Scientist: The target is an anti-sigma factor antagonist from Planctomycetota: MQIDVQHHGAIPVVRAFGDLTGGNNTLLVDEVVKLLDQGKTRLVLDLSHVAFIGSLGIGDLVRVVTQANSMGGKVILAALSPFVDGVLKTTKLDRFFDVSPSVDEAVGRIGK

The starting minibinder is: SMSNAELLEEAGFTSEELQEVLRRFSERLDEETEENGERAIFTEEEGERISEILRDVIAEVAAER

Predicted structure:
Amino acid sequence: MQIDVQHHGAIPVVRAFGDLTGGNNTLLVDEVVKLLDQGKTRLVLDLSHVAFIGSLGIGDLVRVVTQANSMGGKVILAALSPFVDGVLKTTKLDRFFDVSPSVDEAVGRIGK
Amino acid sequence: SMSNAELLEEAGFTSEELQEVLRRFSERLDEETEENGERAIFTEEEGERISEILRDVIAEVAAER
């Protein structure tokens, strides 16, 4: 798993490359926590390069979302692959996450 | 056929209660993984197990209200 952070204006876009599986992938959580500590509590996760997700990856997404929420912020999950989108629906988590079809749409509505 | 999110909305959970649900769910997921290994979520049965954990946590938080 590799993480890249880009900024679209004031909004950080955290891009994950690789699968959200294998358990010990704290890189996503660690990177988001760094942004939150910098006061950047409203952010987009670009998951367009994430083909697969397992139970530990779901846990990572929940931790990222709950951490941002606890600080009065917000996370939007953007550009989910069909497989990852299907997993969220099968696990019944699709209504707990704010999901967007694209990074541009997510950035457009997370502002403010 | 009612989703877990719909159940939460009908029960009238506060933002704090929803956050507690998510916090406990994340802990239960960690426990499940430690006991049974990571689940690859590729089948309806595997997805249903995760959904059951979430439903149980929702019920716990609701019972404490």

Colleague: All structures and outcomes here are computed predictions, not measurements.

Scientist: Do the binder swaps E9D, L18K and T33I strengthen or weaken its grip?

Colleague: They are predicted to strengthen it, making this variant the reference. In helix 2, T33 touches target L56, while the greasier I33 also reaches S55. K18 newly grazes target F96, and position 9 stays free. The extra packing may help, but no swap is isolated.

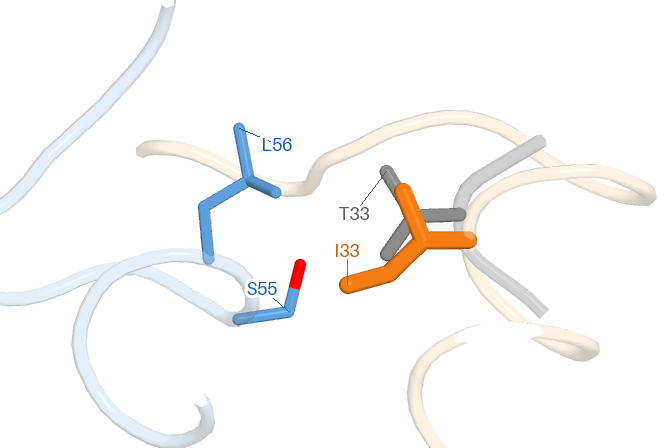
T33I beside target S55 and L56, with the old side chain gray, the new orange and the target blue. The close-ups each come from a single predicted structure, whose polar contacts are dashed; the discussion ignores those that don't recur across predictions.

Scientist: After S51L, how well does it bind?

Colleague: Probably far less well. S51, in helix 3, rests against target T91, and with leucine no reliable pose emerges. Bulk may be awkward here, at least in this background.

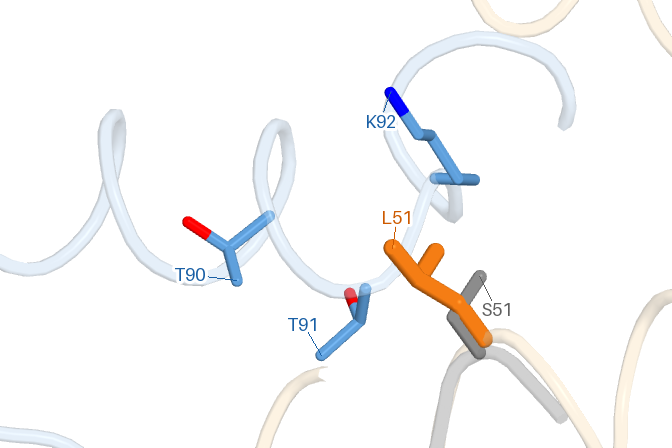
S51L overlaid on the earlier pose, near target T90, T91 and K92.

Scientist: Is a variant with E46R, S51L and V57A a stronger or weaker candidate?

Colleague: Much weaker, it seems, with no dependable placement. Binder E46 and V57, both in helix 3, have no lasting target contacts to lose, and S51L could account for the drop by itself.

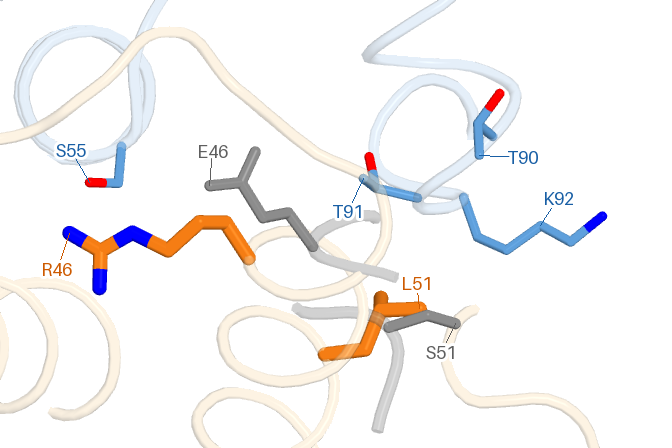
S51L and E46R with target S55, T90, T91 and K92.

Scientist: What would you expect from E46R alone?

Colleague: Probably much weaker binding. The model cannot settle on a pose after this charge reversal. Since E46 makes no steady contact, the interface doesn't explain why.

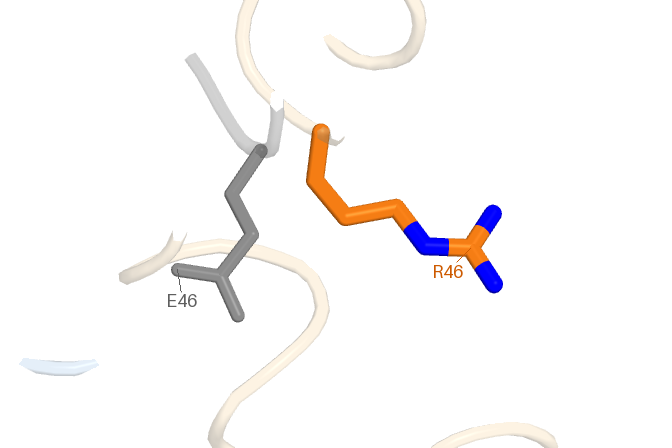
E46R overlaid on the earlier pose, with no target residue close enough to draw.

Scientist: Imagine L8V together with E46R. How does affinity compare?

Colleague: It is predicted to be higher, and both swaps enter the reference. R46 now hydrogen-bonds to target S55, while binder R39 loses its bonds there. In helix 1, the shorter V8 gives up leucine's contact with target F96. Since E46R alone fares badly, L8V seems to let the arginine be accommodated.

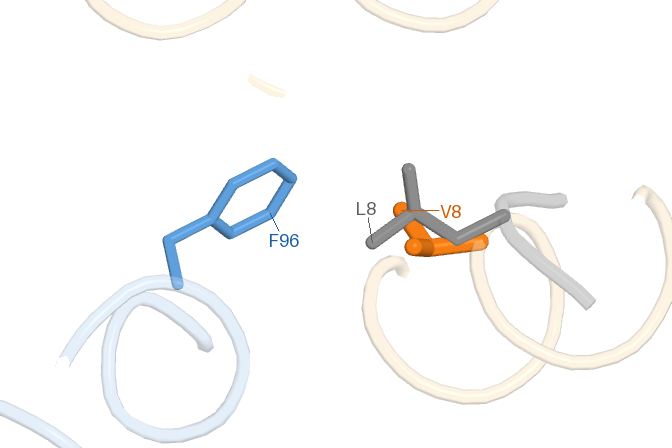
L8V beside target F96.

Scientist: Do E10R, F13L and I41E tighten or loosen the grip?

Colleague: They tighten it in the prediction, and all are kept. None of these helix 1 and loop positions steadily touches the target, before or after. Binder D9 gains a salt bridge with target R95, so the benefit may be indirect.

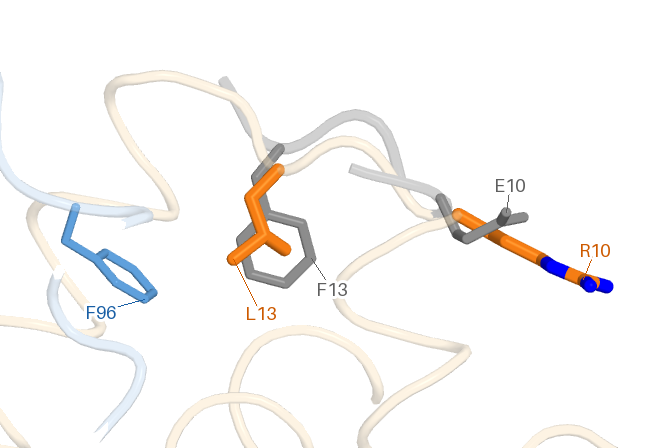
E10R and F13L near target F96.

Scientist: How well does it bind after L13V and F25S?

Colleague: Probably far less well, with no trustworthy pose. F25, in helix 2, lies against target I58, V62 and L93, and a small polar serine would leave that hydrophobic patch uncovered. That is the likelier cause, as L13 has no steady contact, though the swaps aren't separated.

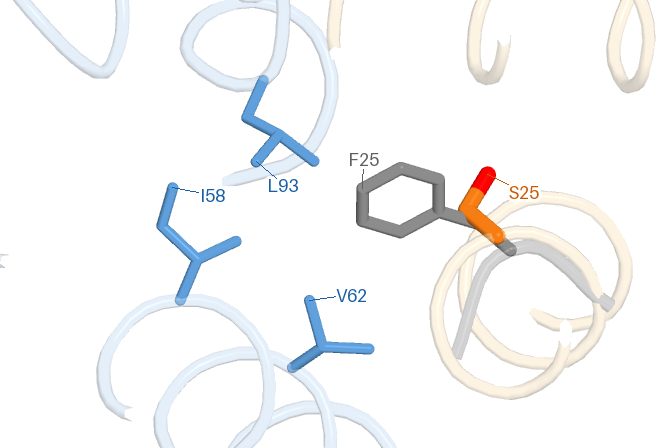
F25S overlaid on the earlier pose, with target I58, V62 and L93.

Scientist: Does E38Q make a stronger or weaker candidate?

Colleague: A much weaker one, it seems. The binder's loop residue E38 hydrogen-bonds to target S55 and to the backbone of S55 and L56, at the start of a helix. Such sites welcome negative charge, which may be why neutral glutamine yields no convincing pose.

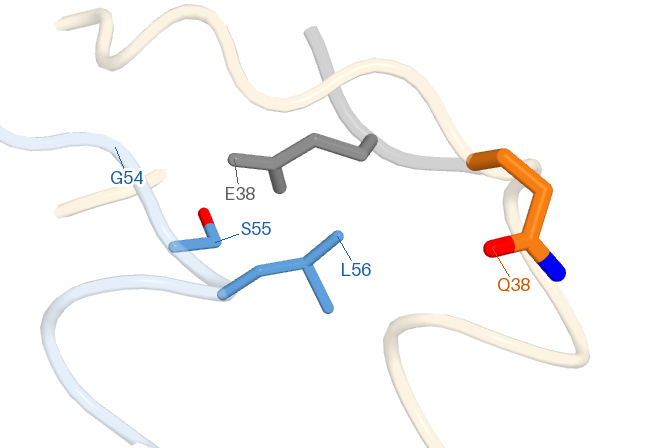
E38Q with target G54, S55 and L56.

Scientist: What should L29T, F42E and L54F do to binding?

Colleague: Probably weaken it greatly, leaving the pose uncertain. Binder L29 covers target S55 and I58; F42 covers G54, I58, F83 and V87; and L54 meets K92, L93 and F96. Shrinking the first, charging the second or enlarging the third could each spoil hydrophobic packing.

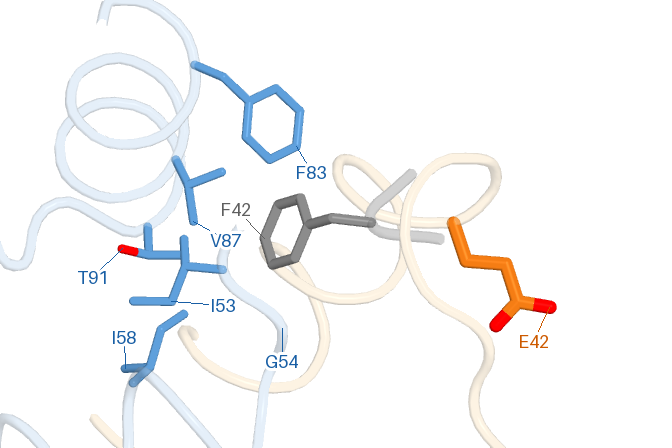
F42E with target I53, G54, I58, F83, V87 and T91.

Scientist: Suppose a variant has L13V, L29K and E38Q. How does its affinity compare?

Colleague: It is predicted to be far lower, with no settled pose. E38Q alone already does this much harm. Lysine at 29 would also put charge against the target's nonpolar I58, but neither its effect nor that of L13V can be singled out.

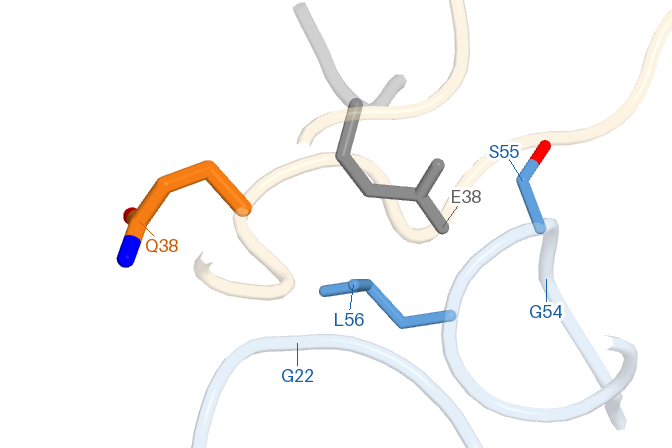
E38Q overlaid on the earlier pose, with target G22, G54, S55 and L56.

Scientist: Does swapping the binder's own residue 58, I58F, strengthen or weaken the grip?

Colleague: It weakens it sharply in the model. Both side chains touch target F96 from helix 3, so the contacts don't explain the loss. Perhaps the ring is too bulky.

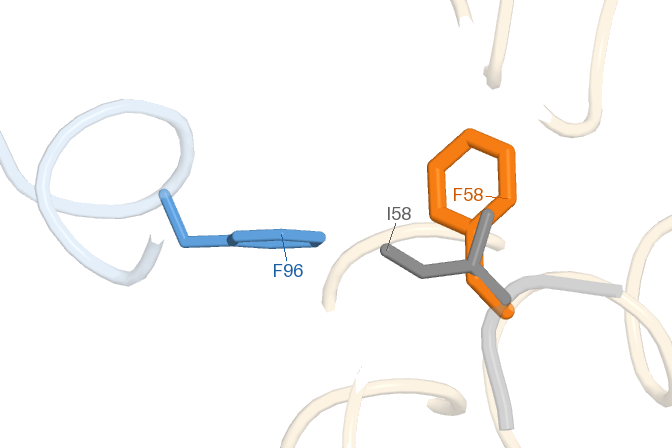
Binder I58F beside target F96.

Scientist: And how does it bind after L22Y, E38R and S51A?

Colleague: Probably far less well; no reliable pose appears. In helix 2, L22 fits against target V62, T66 and F96, where tyrosine may be too large. Arginine reverses the charge at the target's S55 and L56, and alanine removes a hydroxyl beside T91. The blame can't be divided.

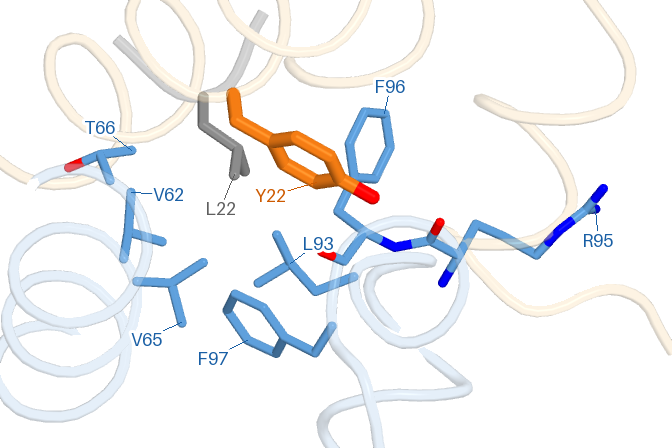
L22Y overlaid on the earlier pose, with target V62, V65, T66, L93, R95, F96 and F97.

Scientist: Would R23I with S51L be a stronger or weaker candidate?

Colleague: Stronger, it seems, and it becomes the reference. I23, in helix 2, packs against target T66, which arginine only brushed. L51 reaches target K92 as well as T91, and binder L22 adds F97. So leucine can fit at 51, perhaps thanks to R23I or the swaps kept since its earlier showing.

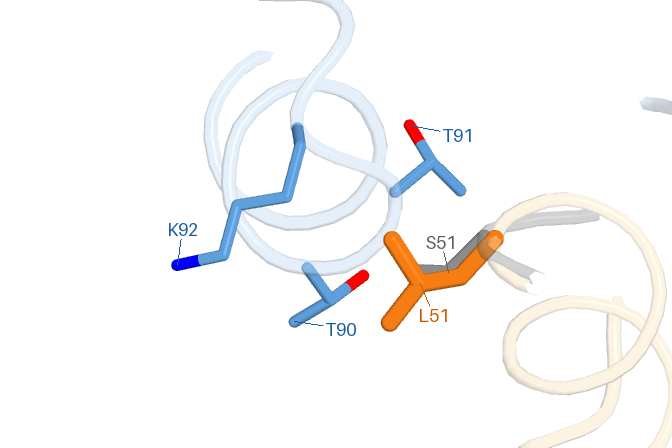
S51L with target T90, T91 and K92.

Scientist: What do you expect of D9G and L22K?

Colleague: Probably a large loss of binding, with no clear pose. D9 now only skims target R95, though glycine may loosen helix 1. More suspect is lysine at 22, which would bury a charge among target V62, T66, F96 and F97.

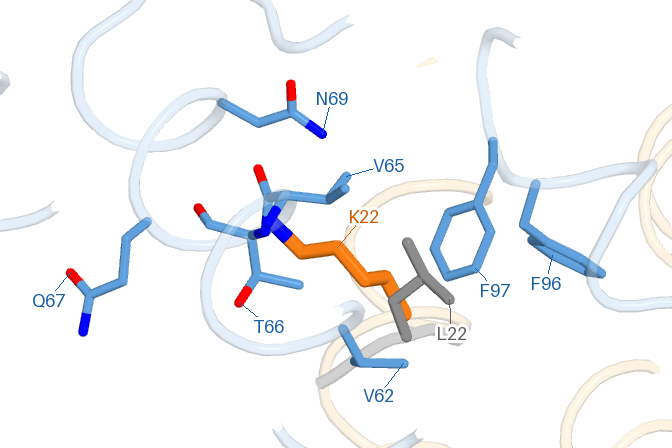
L22K overlaid on the earlier pose, with target V62, V65, T66, Q67, N69, F96 and F97.

Scientist: Imagine S26G, R39P and I58V in the binder. How does affinity compare?

Colleague: Predicted affinity is higher, and all three carry forward. G26 keeps serine's light touch on target V62 but not R63, loop position 39 stays free, and V58 eases off target F96. Meanwhile binder V8 and D9 reach target K92, D9 through a salt bridge. Smaller side chains may let the binder settle differently.

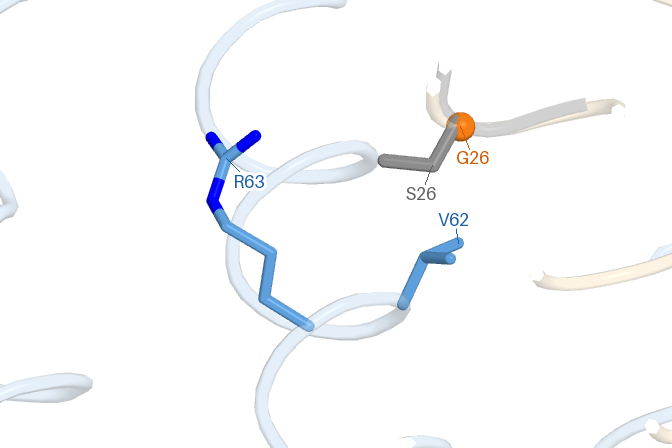
S26G beside target V62 and R63.

Scientist: Does L7V strengthen or weaken the grip?

Colleague: It strengthens it in the prediction and joins the reference. Neither residue at this helix 1 position steadily touches the target, so the contacts offer no explanation.

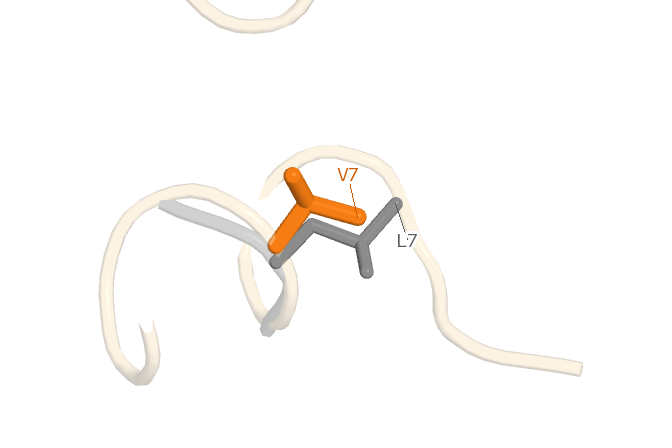
L7V, with no target residue close enough to draw.

Scientist: After K18E, L29Y and I50A, how well does it bind?

Colleague: Probably far less well, and in a different pose. Binder residue 18 leaves target R95 and F96 for S55, residue 29 moves from S55 and I58 to L93 and F96, and residue 50 loses T91 and merely grazes V62. Together, the changes in charge and size seem to undo the original fit.

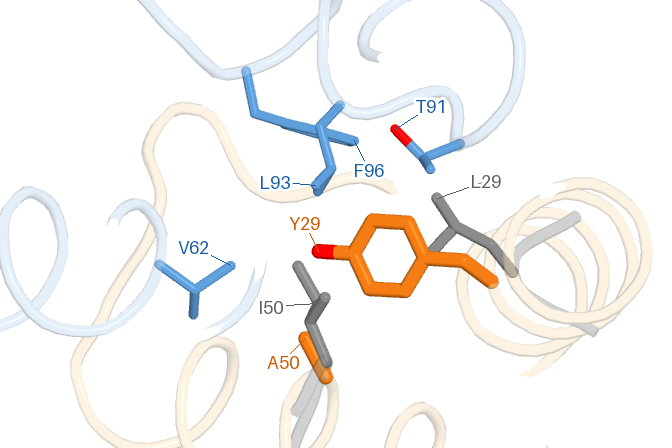
L29Y and I50A, with the old binder overlaid on the new pose, near target V62, T91, L93 and F96.

Scientist: Is a variant with D9Q, F42L and R46A stronger or weaker?

Colleague: Weaker, it seems. Q9 trades salt bridges with target K92 and R95 for a backbone hydrogen bond to R95. L42 keeps target G54 and V87 but loses I58 and F83, and A46 cannot bond to S55. Any of these losses could contribute.

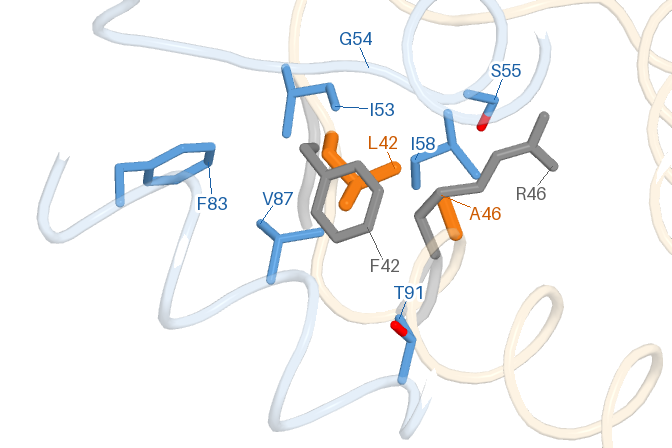
F42L and R46A with target I53, G54, S55, I58, F83, V87 and T91.

Scientist: Which design comes out best overall?

Colleague: The reference reached with L7V, predicted to bind far better than the start: SMSNAEVVDRAGLTSEEKQEVLIRFGERLDEEIEENGEPAEFTEERGERILEILRDVVAEVAAER

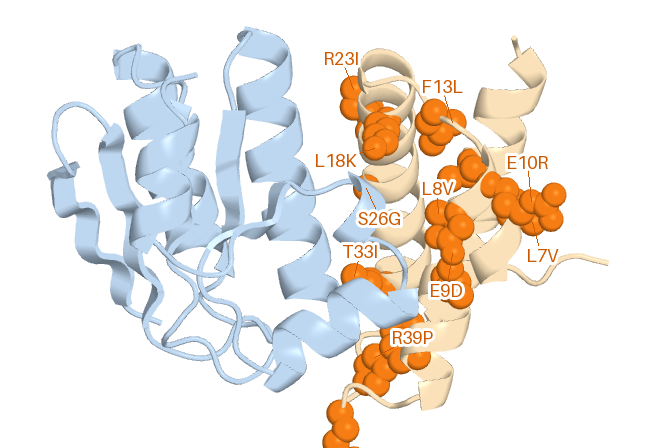
The final complex, target pale blue and binder pale orange, with side chains that differ from the start as orange spheres.

Scientist: What does this target want from a binder?

Colleague: The predictions favor hydrophobic binder residues L22, F25, L29, F42 and L54 over the target's I58, V62, F83, V87, L93 and F96, with I23, I33, I50 and L51 extending the packing. Around them, they favor E38 at target S55 and L56, R46 at S55, and acidic D9 facing K92 and R95.

They disfavor removing the charge at binder 38 or putting a large ring at binder 58. Polar or charged swaps in the hydrophobic patch also fare poorly, although that evidence comes from combined changes. R46 and L51 are favored only alongside other swaps, so each needs judging in its surrounding sequence.